Interviewer: The target is a DUF3828 domain-containing protein from Pleomorphomonas, possibly just one domain of it.

Target sequence: MLKYLLVTVSLALANPAAAADAVTPVRAIMDVASALWSSADGEAGDYFDETHIGNFSKDLRALYAEATKHPAFDTEDGTGSPFDYDPIILGQDGCPLEELTIEPAGKDGSATDVVARFKRFACMEGSSEEERNALSEVHFLVVSESGRPVIADVVSGDDDDRYSLVETLKAIIAN

Starting minibinder sequence: MKKEKEKRKLYLKLRKAFREAWRKAAEKLGLNPKEANWEQVAEAFKEEYMEKRDEIYEEYEEALK

Structure prediction before any mutation:
């Protein structure tokens, strides 16, 4: 029998799957955001509906469930939402989202920081070019729960003007 | 507080105006509002939305006086 020894050298490449795993729940939530701002339907509660609530950590889901006992509006409009703004794109007003990007931005403690950047006001033809082109920046703190990436908090701003969805929900509950 | 209450009304009105402008824009083009996308409706949506948005902000500012 004639045999040639085949030597294969396998190079271990950087594993982008870990970073892509952290992006997955953020992409899912930002698809909801894009739909909310490009449809005739939808409310802020849609981020937390049966289809999408699995994208959030167990603790965040529990905070949301408790916060729904504190609806933002007194009317019988049927929303039941604890929010008087969109808690993901962080606004009451805007256009369809444009130029959305979602990228890992490193670590924040044990969490992966995933940043979404998008234009909220690109359709406002009466506004300055600076306002139309302004990028919103929203950070998602993604952790692992039983091997699955989930959003543990949504944050924006700096030390002096910081938004946190977790802290917002706690404040709503405390009322 | 009057300002905080008016901001809540502002949000509800803006969301309603957005959703209605989207529906009207899609219908003008013969599209199902649930299947239409931004590239299709952009011009018609802006025609429906921008003036209504300005009216809502004018009402809000007047209510704060």
């Amino acid at each position: 029998m004639l045999k040639y020894l085949l030597v294969t050298v396998s190079l271990a490449l950087a594993n982008p799957a870990a970073a892509a795993d952290a992006v997955t729940p953020v992409r899912a939530i930002m698809d909801v955001a894009s739909a909310l701002w490009s449809s005739a339907d939808g409310e802020a509660g849609d981020y937390f509906d049966e289809t999408h609530i699995g994208n959030f950590s167990k603790d965040l889901r529990a905070l949301y469930a408790e916060a729904t006992k504190h609806p933002a509006f007194d009317t019988e409009d049927g929303t039941g939402s604890p929010f008087d703004y969109d808690p993901i794109i962080l606004g009451q007003d805007g256009c369809p989202l444009e130029e959305l990007t979602i990228e890992p931005a490193g670590k924040d403690g044990s969490a992966t920081d995933v940043v979404a950047r998008f234009k909220r006001f690109a359709c406002m033809e009466g506004s300055s070019e600076e306002e139309r082109n302004a990028l919103s920046e929203v950070h998602f703190l993604v952790v692992s729960e039983s091997g699955r990436p989930v959003i543990a908090d949504v944050v924006s701003g700096d030390d002096d003007d910081r938004y946190s969805l977790v802290e917002t929900l706690k404040a709503i509950i405390a009322n | 507080m009057k300002k905080e209450k008016e901001k809540r009304k502002l949000y509800l009105k803006l969301r309603k105006a957005f959703r209605e402008a989207w529906r009207k824009a899609a219908e003008k083009l013969g599209l199902n509002p649930k299947e239409a996308n931004w590239e299709q409706v952009a011009e018609a949506f802006k025609e429906e939305y921008m003036e209504k948005r300005d009216e809502i902000y004018e009402e809000y500012e007047e209510a704060l006086k």

Designer: All the complexes here are computer models, so structures and binding outcomes alike are predicted rather than measured.

Interviewer: What does Leu12→Met/Glu43→Phe do to the binder?

Designer: It is predicted to impair binding severely. Met12 rests against the target's Phe73, as leucine did. Phe43 has no stable contact, but it removes a negative charge near the target's Glu125, which ought to help. The contacts don't explain this loss, and the starting design remains our reference.

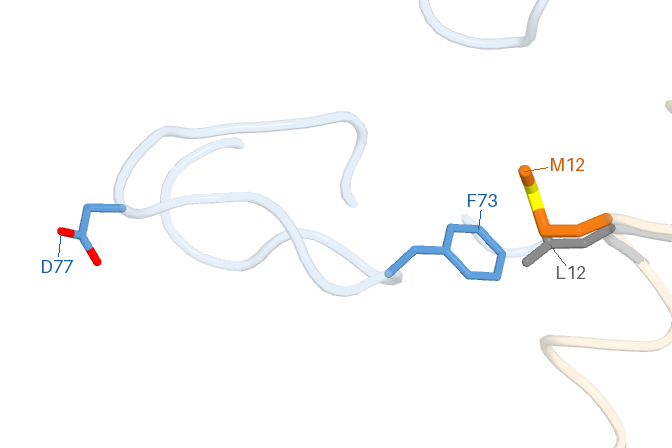
Leu12→Met near target Phe73 and Asp77, with the old side chain gray, the new one orange and target residues blue. In every panel, a dashed line is a polar contact in that particular model; some don't hold up in repeat predictions, and the text doesn't count them.

Interviewer: How about Phe18→Met/Phe45→Tyr?

Designer: The modelled interaction gets far weaker. In the reference, Phe18 on the binder's first helix lies against the target's Trp37, Cys95 and Pro96, while Phe45 on the second only grazes Pro96. The variant has no reliable placement. Flexible methionine may be a poor substitute for a flat ring, though Tyr45 could contribute.

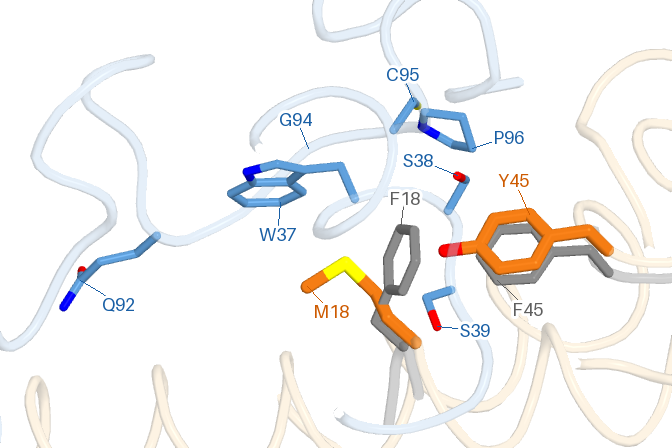
Phe18→Met/Phe45→Tyr with target Trp37, Cys95 and Pro96.

Interviewer: And Leu14→Lys/Tyr57→Phe?

Designer: Predicted binding drops sharply, and the binder's position becomes uncertain. Both original residues touch the target's Asp93, with Tyr57 hydrogen-bonding to it. Phenylalanine lacks the hydroxyl for that bond, and lysine puts a charge where leucine packed. Either might be costly.

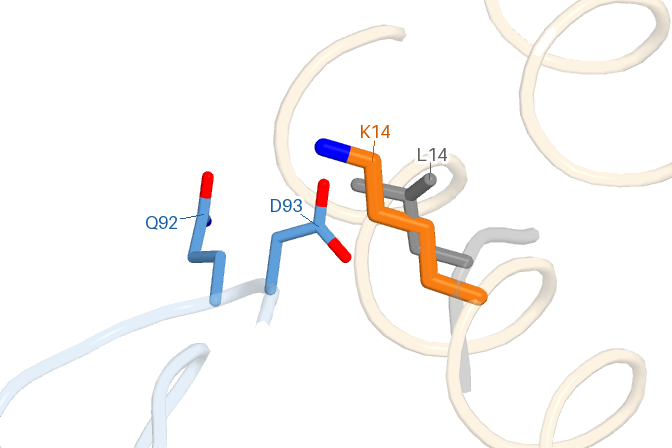
Leu14→Lys beside target Gln92 and Asp93.

Interviewer: What happens with Arg15→Lys/Trp22→Met?

Designer: The modelled interaction weakens greatly. Lys15 still touches the target's Trp37 but loses arginine's hydrogen bond to the Leu36 backbone. Met22 keeps tryptophan's contacts with the target's Ser38–Ala40 loop and adds Pro96, yet the binder's Arg19 lets go of Asp41 and the Gly42 backbone. Those lost backbone bonds may be the cost.

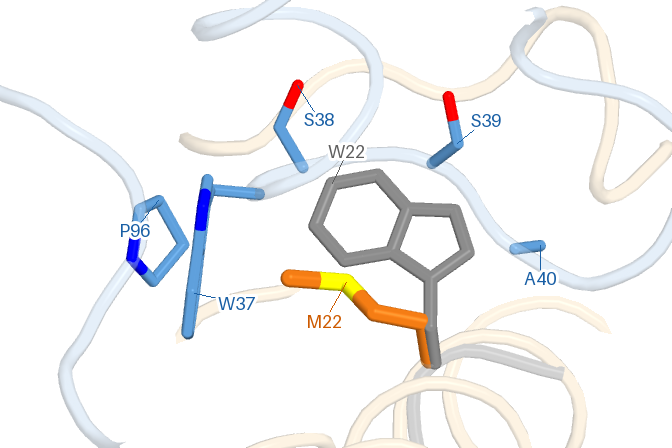
Trp22→Met with target Ser38, Ser39, Ala40 and Pro96.

Interviewer: What about Leu12→Gln/Lys46→Arg?

Designer: That pair is predicted to impair binding heavily. Gln12 still meets the target's Phe73, and Arg46 preserves the packing on Cys123 and the salt bridge to Glu125. Elsewhere, the binder's Arg15 comes away from target Trp37, but so small a change hardly explains the result.

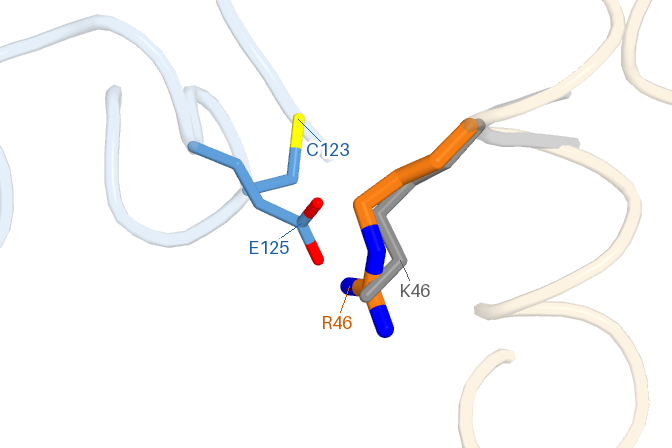
Lys46→Arg beside target Cys123 and Glu125.

Interviewer: How does Lys7→Asn/Leu12→Phe fare?

Designer: It is predicted to improve binding and becomes the reference. Asn7 retains the backbone hydrogen bond with the target's Gln92 and adds another bond to that residue, as suits a small amide. Phe12 sets an aromatic ring against target Phe73. Either could account for the gain, which comes despite the binder's Trp38 no longer packing against Glu98.

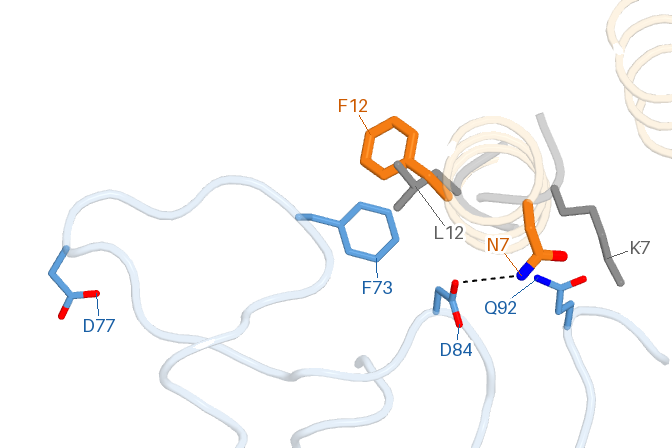
Lys7→Asn/Leu12→Phe with target Phe73, Asp84 and Gln92.

Interviewer: From there, what does Phe12→Met/Phe18→Leu give?

Designer: A much weaker modelled interaction, with no dependable binding arrangement. Both substitutions remove rings, one facing the target's Phe73, the other its Trp37, Cys95 and Pro96. Being hydrophobic is apparently not enough in at least one of these places.

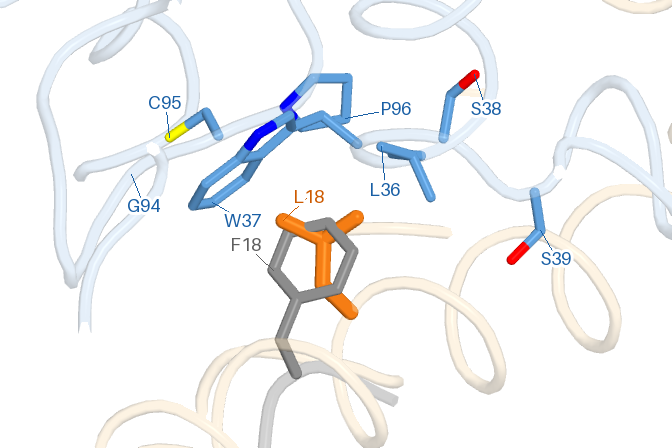
Phe18→Leu near target Trp37, Cys95 and Pro96.

Interviewer: And Phe18→Trp/Trp38→His?

Designer: Binding is predicted to suffer badly, and no convincing complex emerges. The binder's Trp38 normally covers target Pro96 and Cys123 and hydrogen-bonds to Glu98. Histidine offers less surface there, while tryptophan may be too bulky for the space Phe18 fills. The two effects can't be separated.

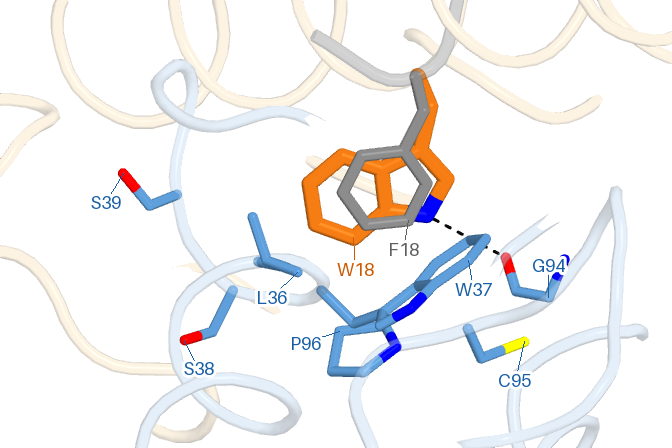
Phe18→Trp near target Trp37, Gly94 and Pro96.

Interviewer: What comes of Met50→Leu/Tyr57→Arg?

Designer: The modelled interaction gets stronger, making this the new reference. Arg57 replaces tyrosine's hydrogen bond and packing with a salt bridge to the target's Asp93, which already pairs with the binder's Arg53. Leu50 keeps methionine's contact with target Met124 and trades Cys123 for Glu125. The binder's Tyr49 also settles against Gly94. Charge pairing is a plausible reason, although leucine may share the credit.

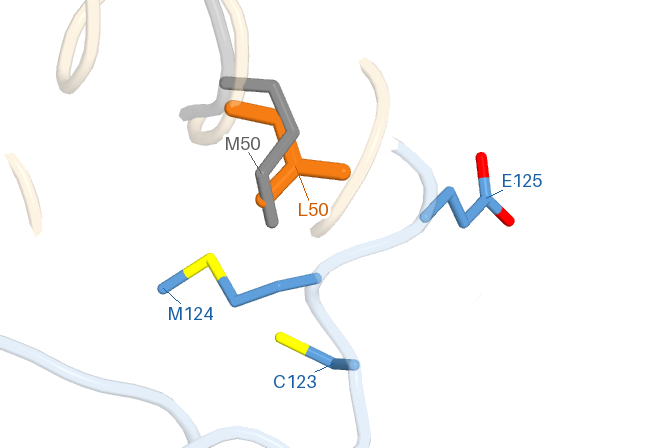
Met50→Leu beside target Cys123, Met124 and Glu125.

Interviewer: How about Arg19→Lys/Leu50→Lys?

Designer: This variant is predicted to impair binding. Lys19 keeps arginine's contacts with the target's Ala40, Asp41 and Gly42, and adds a salt bridge to the target's Glu43. Lys50, however, loses Met124 and only brushes Glu125. Giving up that nonpolar packing seems the likelier cause.

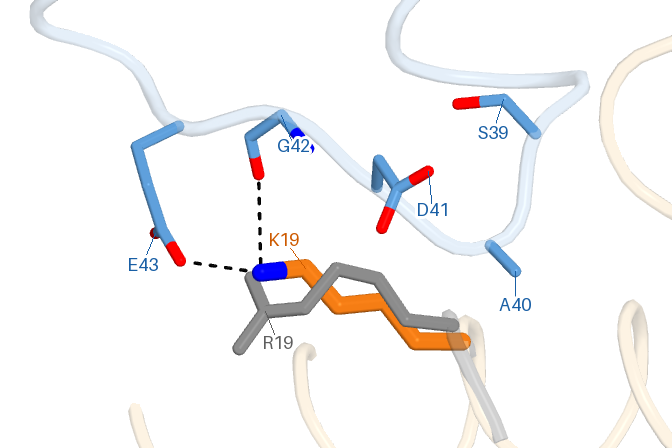
Arg19→Lys with target Ala40, Asp41, Gly42 and Glu43.

Interviewer: What does Arg8→Phe/Trp22→Leu do?

Designer: It weakens the modelled interaction considerably. Arg8 lay against the target's Phe73 and Asp84, whereas Phe8 finds no lasting partner. Leu22 still reaches the Ser38–Ala40 loop, but the binder's Arg19 again loses Asp41 and Gly42. A new contact between binder Phe45 and target Pro96 apparently doesn't compensate.

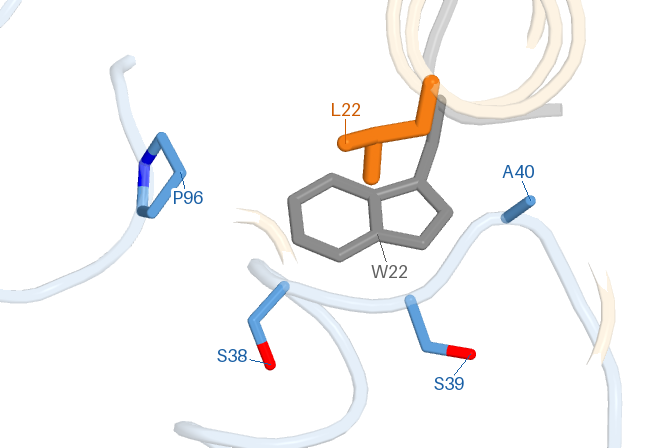
Trp22→Leu with target Ser38, Ser39, Ala40 and Pro96.

Interviewer: And Tyr11→Leu/Phe18→Arg?

Designer: Predicted binding falls steeply, leaving no trustworthy pose. Tyr11 spans the target's Asp84, Tyr85 and Gln92, which the shorter leucine may not manage. Arg18 brings a charge to the largely nonpolar Trp37, Cys95 and Pro96 patch, probably another poor match.

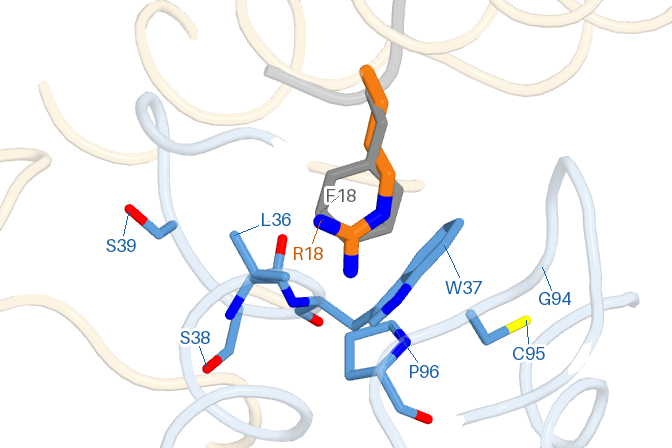
Phe18→Arg laid onto the earlier design's pose, near target Trp37, Cys95 and Pro96.

Interviewer: What about Arg8→Lys/Tyr49→Phe?

Designer: Predicted binding is essentially unchanged, so the reference stays. Lys8, also long and positive, maintains the contacts with target Phe73 and Asp84. Phe49 loses tyrosine's hydrogen bond to the Gly94 backbone and only skims the target, while the binder's Arg53 gains packing on Asp93. The hydroxyl appears dispensable in this combination.

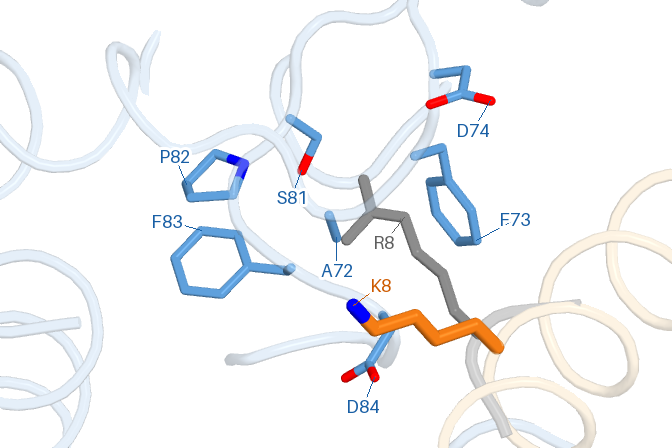
Arg8→Lys beside target Phe73 and Asp84.

Interviewer: How does Arg8→Ile/Trp22→Ile turn out?

Designer: The modelled interaction is far weaker. Ile8 holds the target's Phe73 and Asp84 and adds Ala72, and Ile22 still meets the Ser38–Ala40 loop. Despite some new contacts elsewhere, the binder loses the hydrogen bonds from Arg19 to Gly42 and from Trp38 to Glu98. That Arg19 bond has vanished with each replacement of Trp22, suggesting the large ring helps hold this region in place.

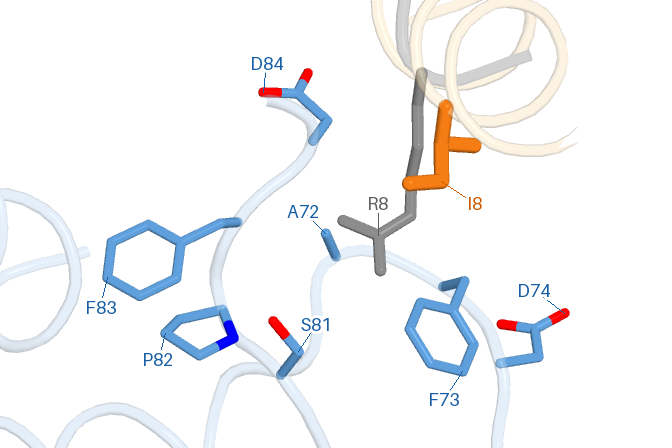
Arg8→Ile beside target Ala72, Phe73 and Asp84.

Interviewer: And Lys46→Asn/Leu50→Glu?

Designer: A large loss of binding is predicted. Short, neutral Asn46 hardly reaches the target's Cys123 and Glu125, and the salt bridge is gone. Glu50 touches target Met124 and hydrogen-bonds to the Gly126 backbone, but brings negative charge toward an acidic loop. Together they probably spoil the charge match.

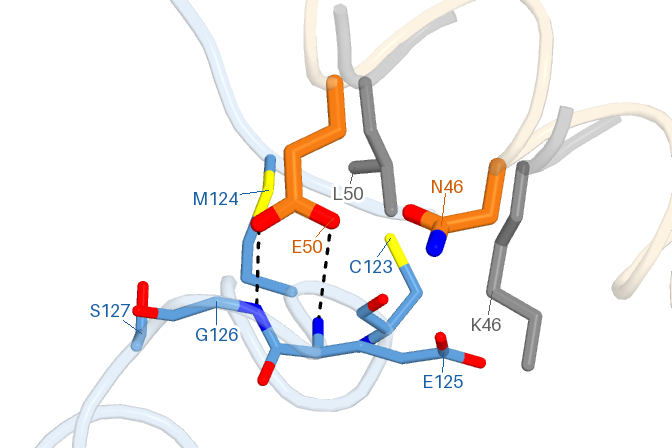
Lys46→Asn/Leu50→Glu with target Cys123, Met124, Glu125 and Gly126.

Interviewer: What happens with Arg8→Glu/Phe18→Lys?

Designer: The modelled interaction becomes much weaker, without a credible docking position. Glu8 would put a negative charge by the target's Asp84, and Lys18 would replace the ring against Trp37 and Pro96 with a charged chain. Both look unfavorable.

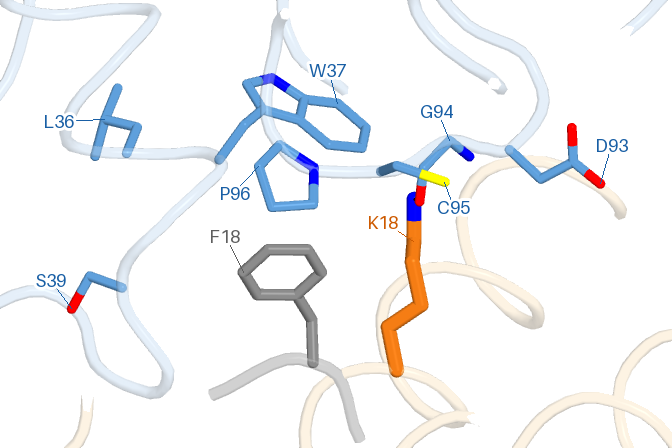
Phe18→Lys near target Trp37, Cys95 and Pro96.

Interviewer: How about Arg8→Gln/Arg15→Leu?

Designer: These are predicted to impair binding greatly, and the placement is unresolved. Gln8 removes the positive charge near the target's Asp84. Leu15 cannot supply arginine's side-chain hydrogen bond to the Leu36 backbone. This variant alone can't tell us which matters more.

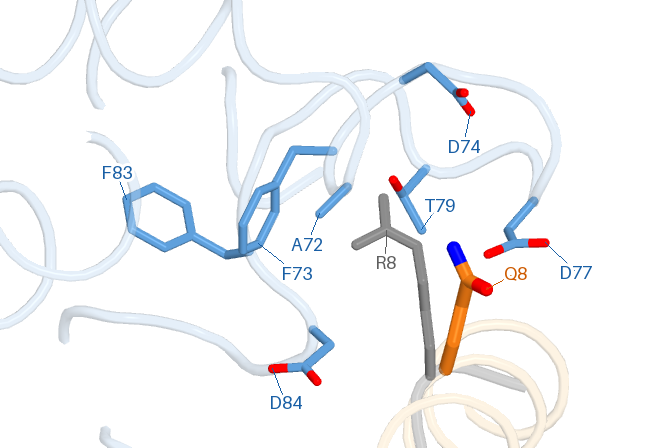
Arg8→Gln laid onto the earlier design's pose, near target Phe73 and Asp84.

Interviewer: And Phe12→Ile/Phe18→Met?

Designer: Predicted binding is much poorer, again with no settled pose. Phe12 has no consistent target contact in the current reference, so suspicion falls mainly on losing the Phe18 ring from the target's Trp37, Cys95 and Pro96.

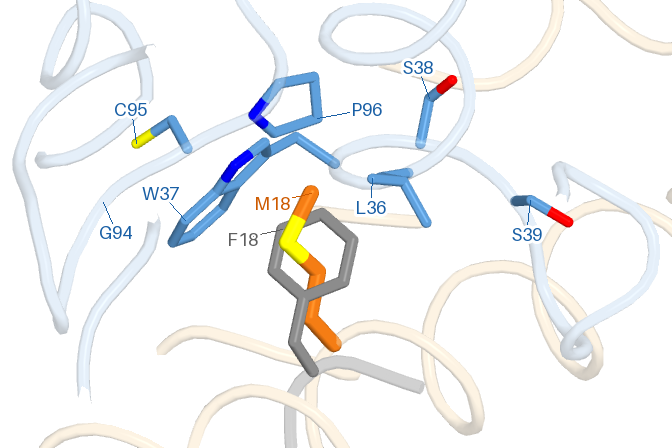
Phe18→Met near target Trp37, Cys95 and Pro96.

Interviewer: What does Arg8→Gln/Trp38→Tyr give?

Designer: The modelled interaction stays about level, and the reference is kept. Gln8 retains the target's Phe73 and Asp84 and hydrogen-bonds to the Ala72 backbone. Tyr38 keeps Pro96 but loses Cys123 and Glu98, perhaps offset as the binder's Phe45 reaches Pro96 and Leu50 reaches Cys123. Since Gln8 is tolerated here, Leu15 looks the likelier problem in Arg8→Gln/Arg15→Leu.

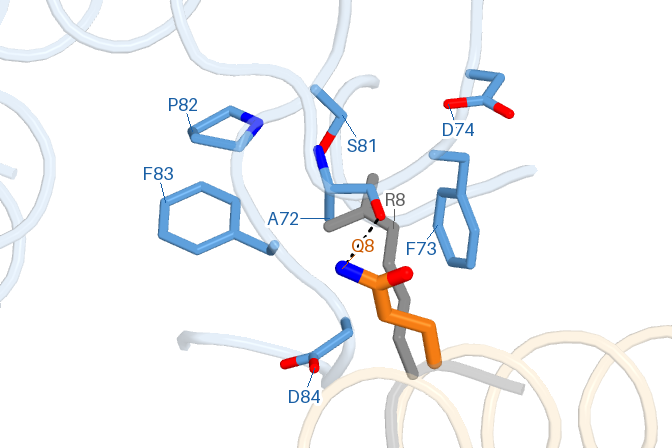
Arg8→Gln beside target Ala72, Phe73 and Asp84.

Interviewer: Which design comes out best overall?

Designer: The one carrying Lys7→Asn/Leu12→Phe/Met50→Leu/Tyr57→Arg. It is predicted to bind better than the starting design, with a confidently modelled interface.

Final sequence: MKKEKENRKLYFKLRKAFREAWRKAAEKLGLNPKEANWEQVAEAFKEEYLEKRDEIREEYEEALK

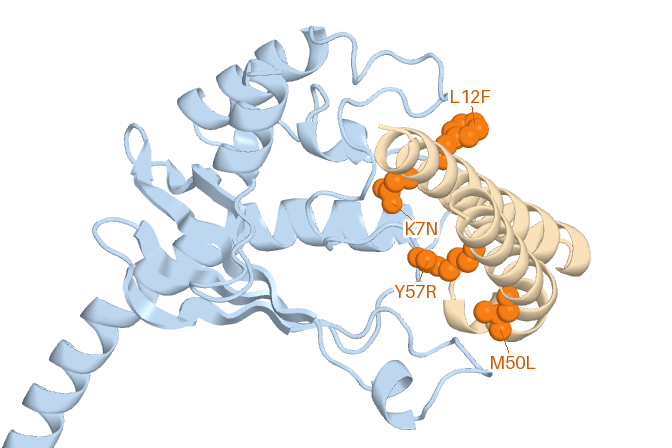
The whole final complex, with the target pale blue, the binder pale orange and side chains that differ from the start as orange spheres.

Interviewer: So what does this target want from a binder?

Designer: Every variant changes two residues, so individual preferences are inferences. On the binder's first helix, the predictions favor Phe18 against the target's Trp37, Cys95 and Pro96, and Trp22 along Ser38–Ala40. They also favor Arg15 and Arg19 bonding to the target's backbone, Tyr11 across Asp84, Tyr85 and Gln92, and Asn7 beside Gln92. Phe12 comes with a gain, though its direct role is unclear.

On the second helix, they favor positive charges facing the target's acidic residues: Lys46 by Glu125, and Arg53 and Arg57 by Asp93. Position 50 suits a nonpolar leucine against target Met124, and position 38 a large aromatic over Pro96. There is some freedom, since Lys8 with Phe49, or Gln8 with Tyr38, leaves predicted binding about the same.

The predictions argue against replacing Phe18, shrinking Trp22, giving up Arg15's hydrogen bond, or putting either charge at position 50.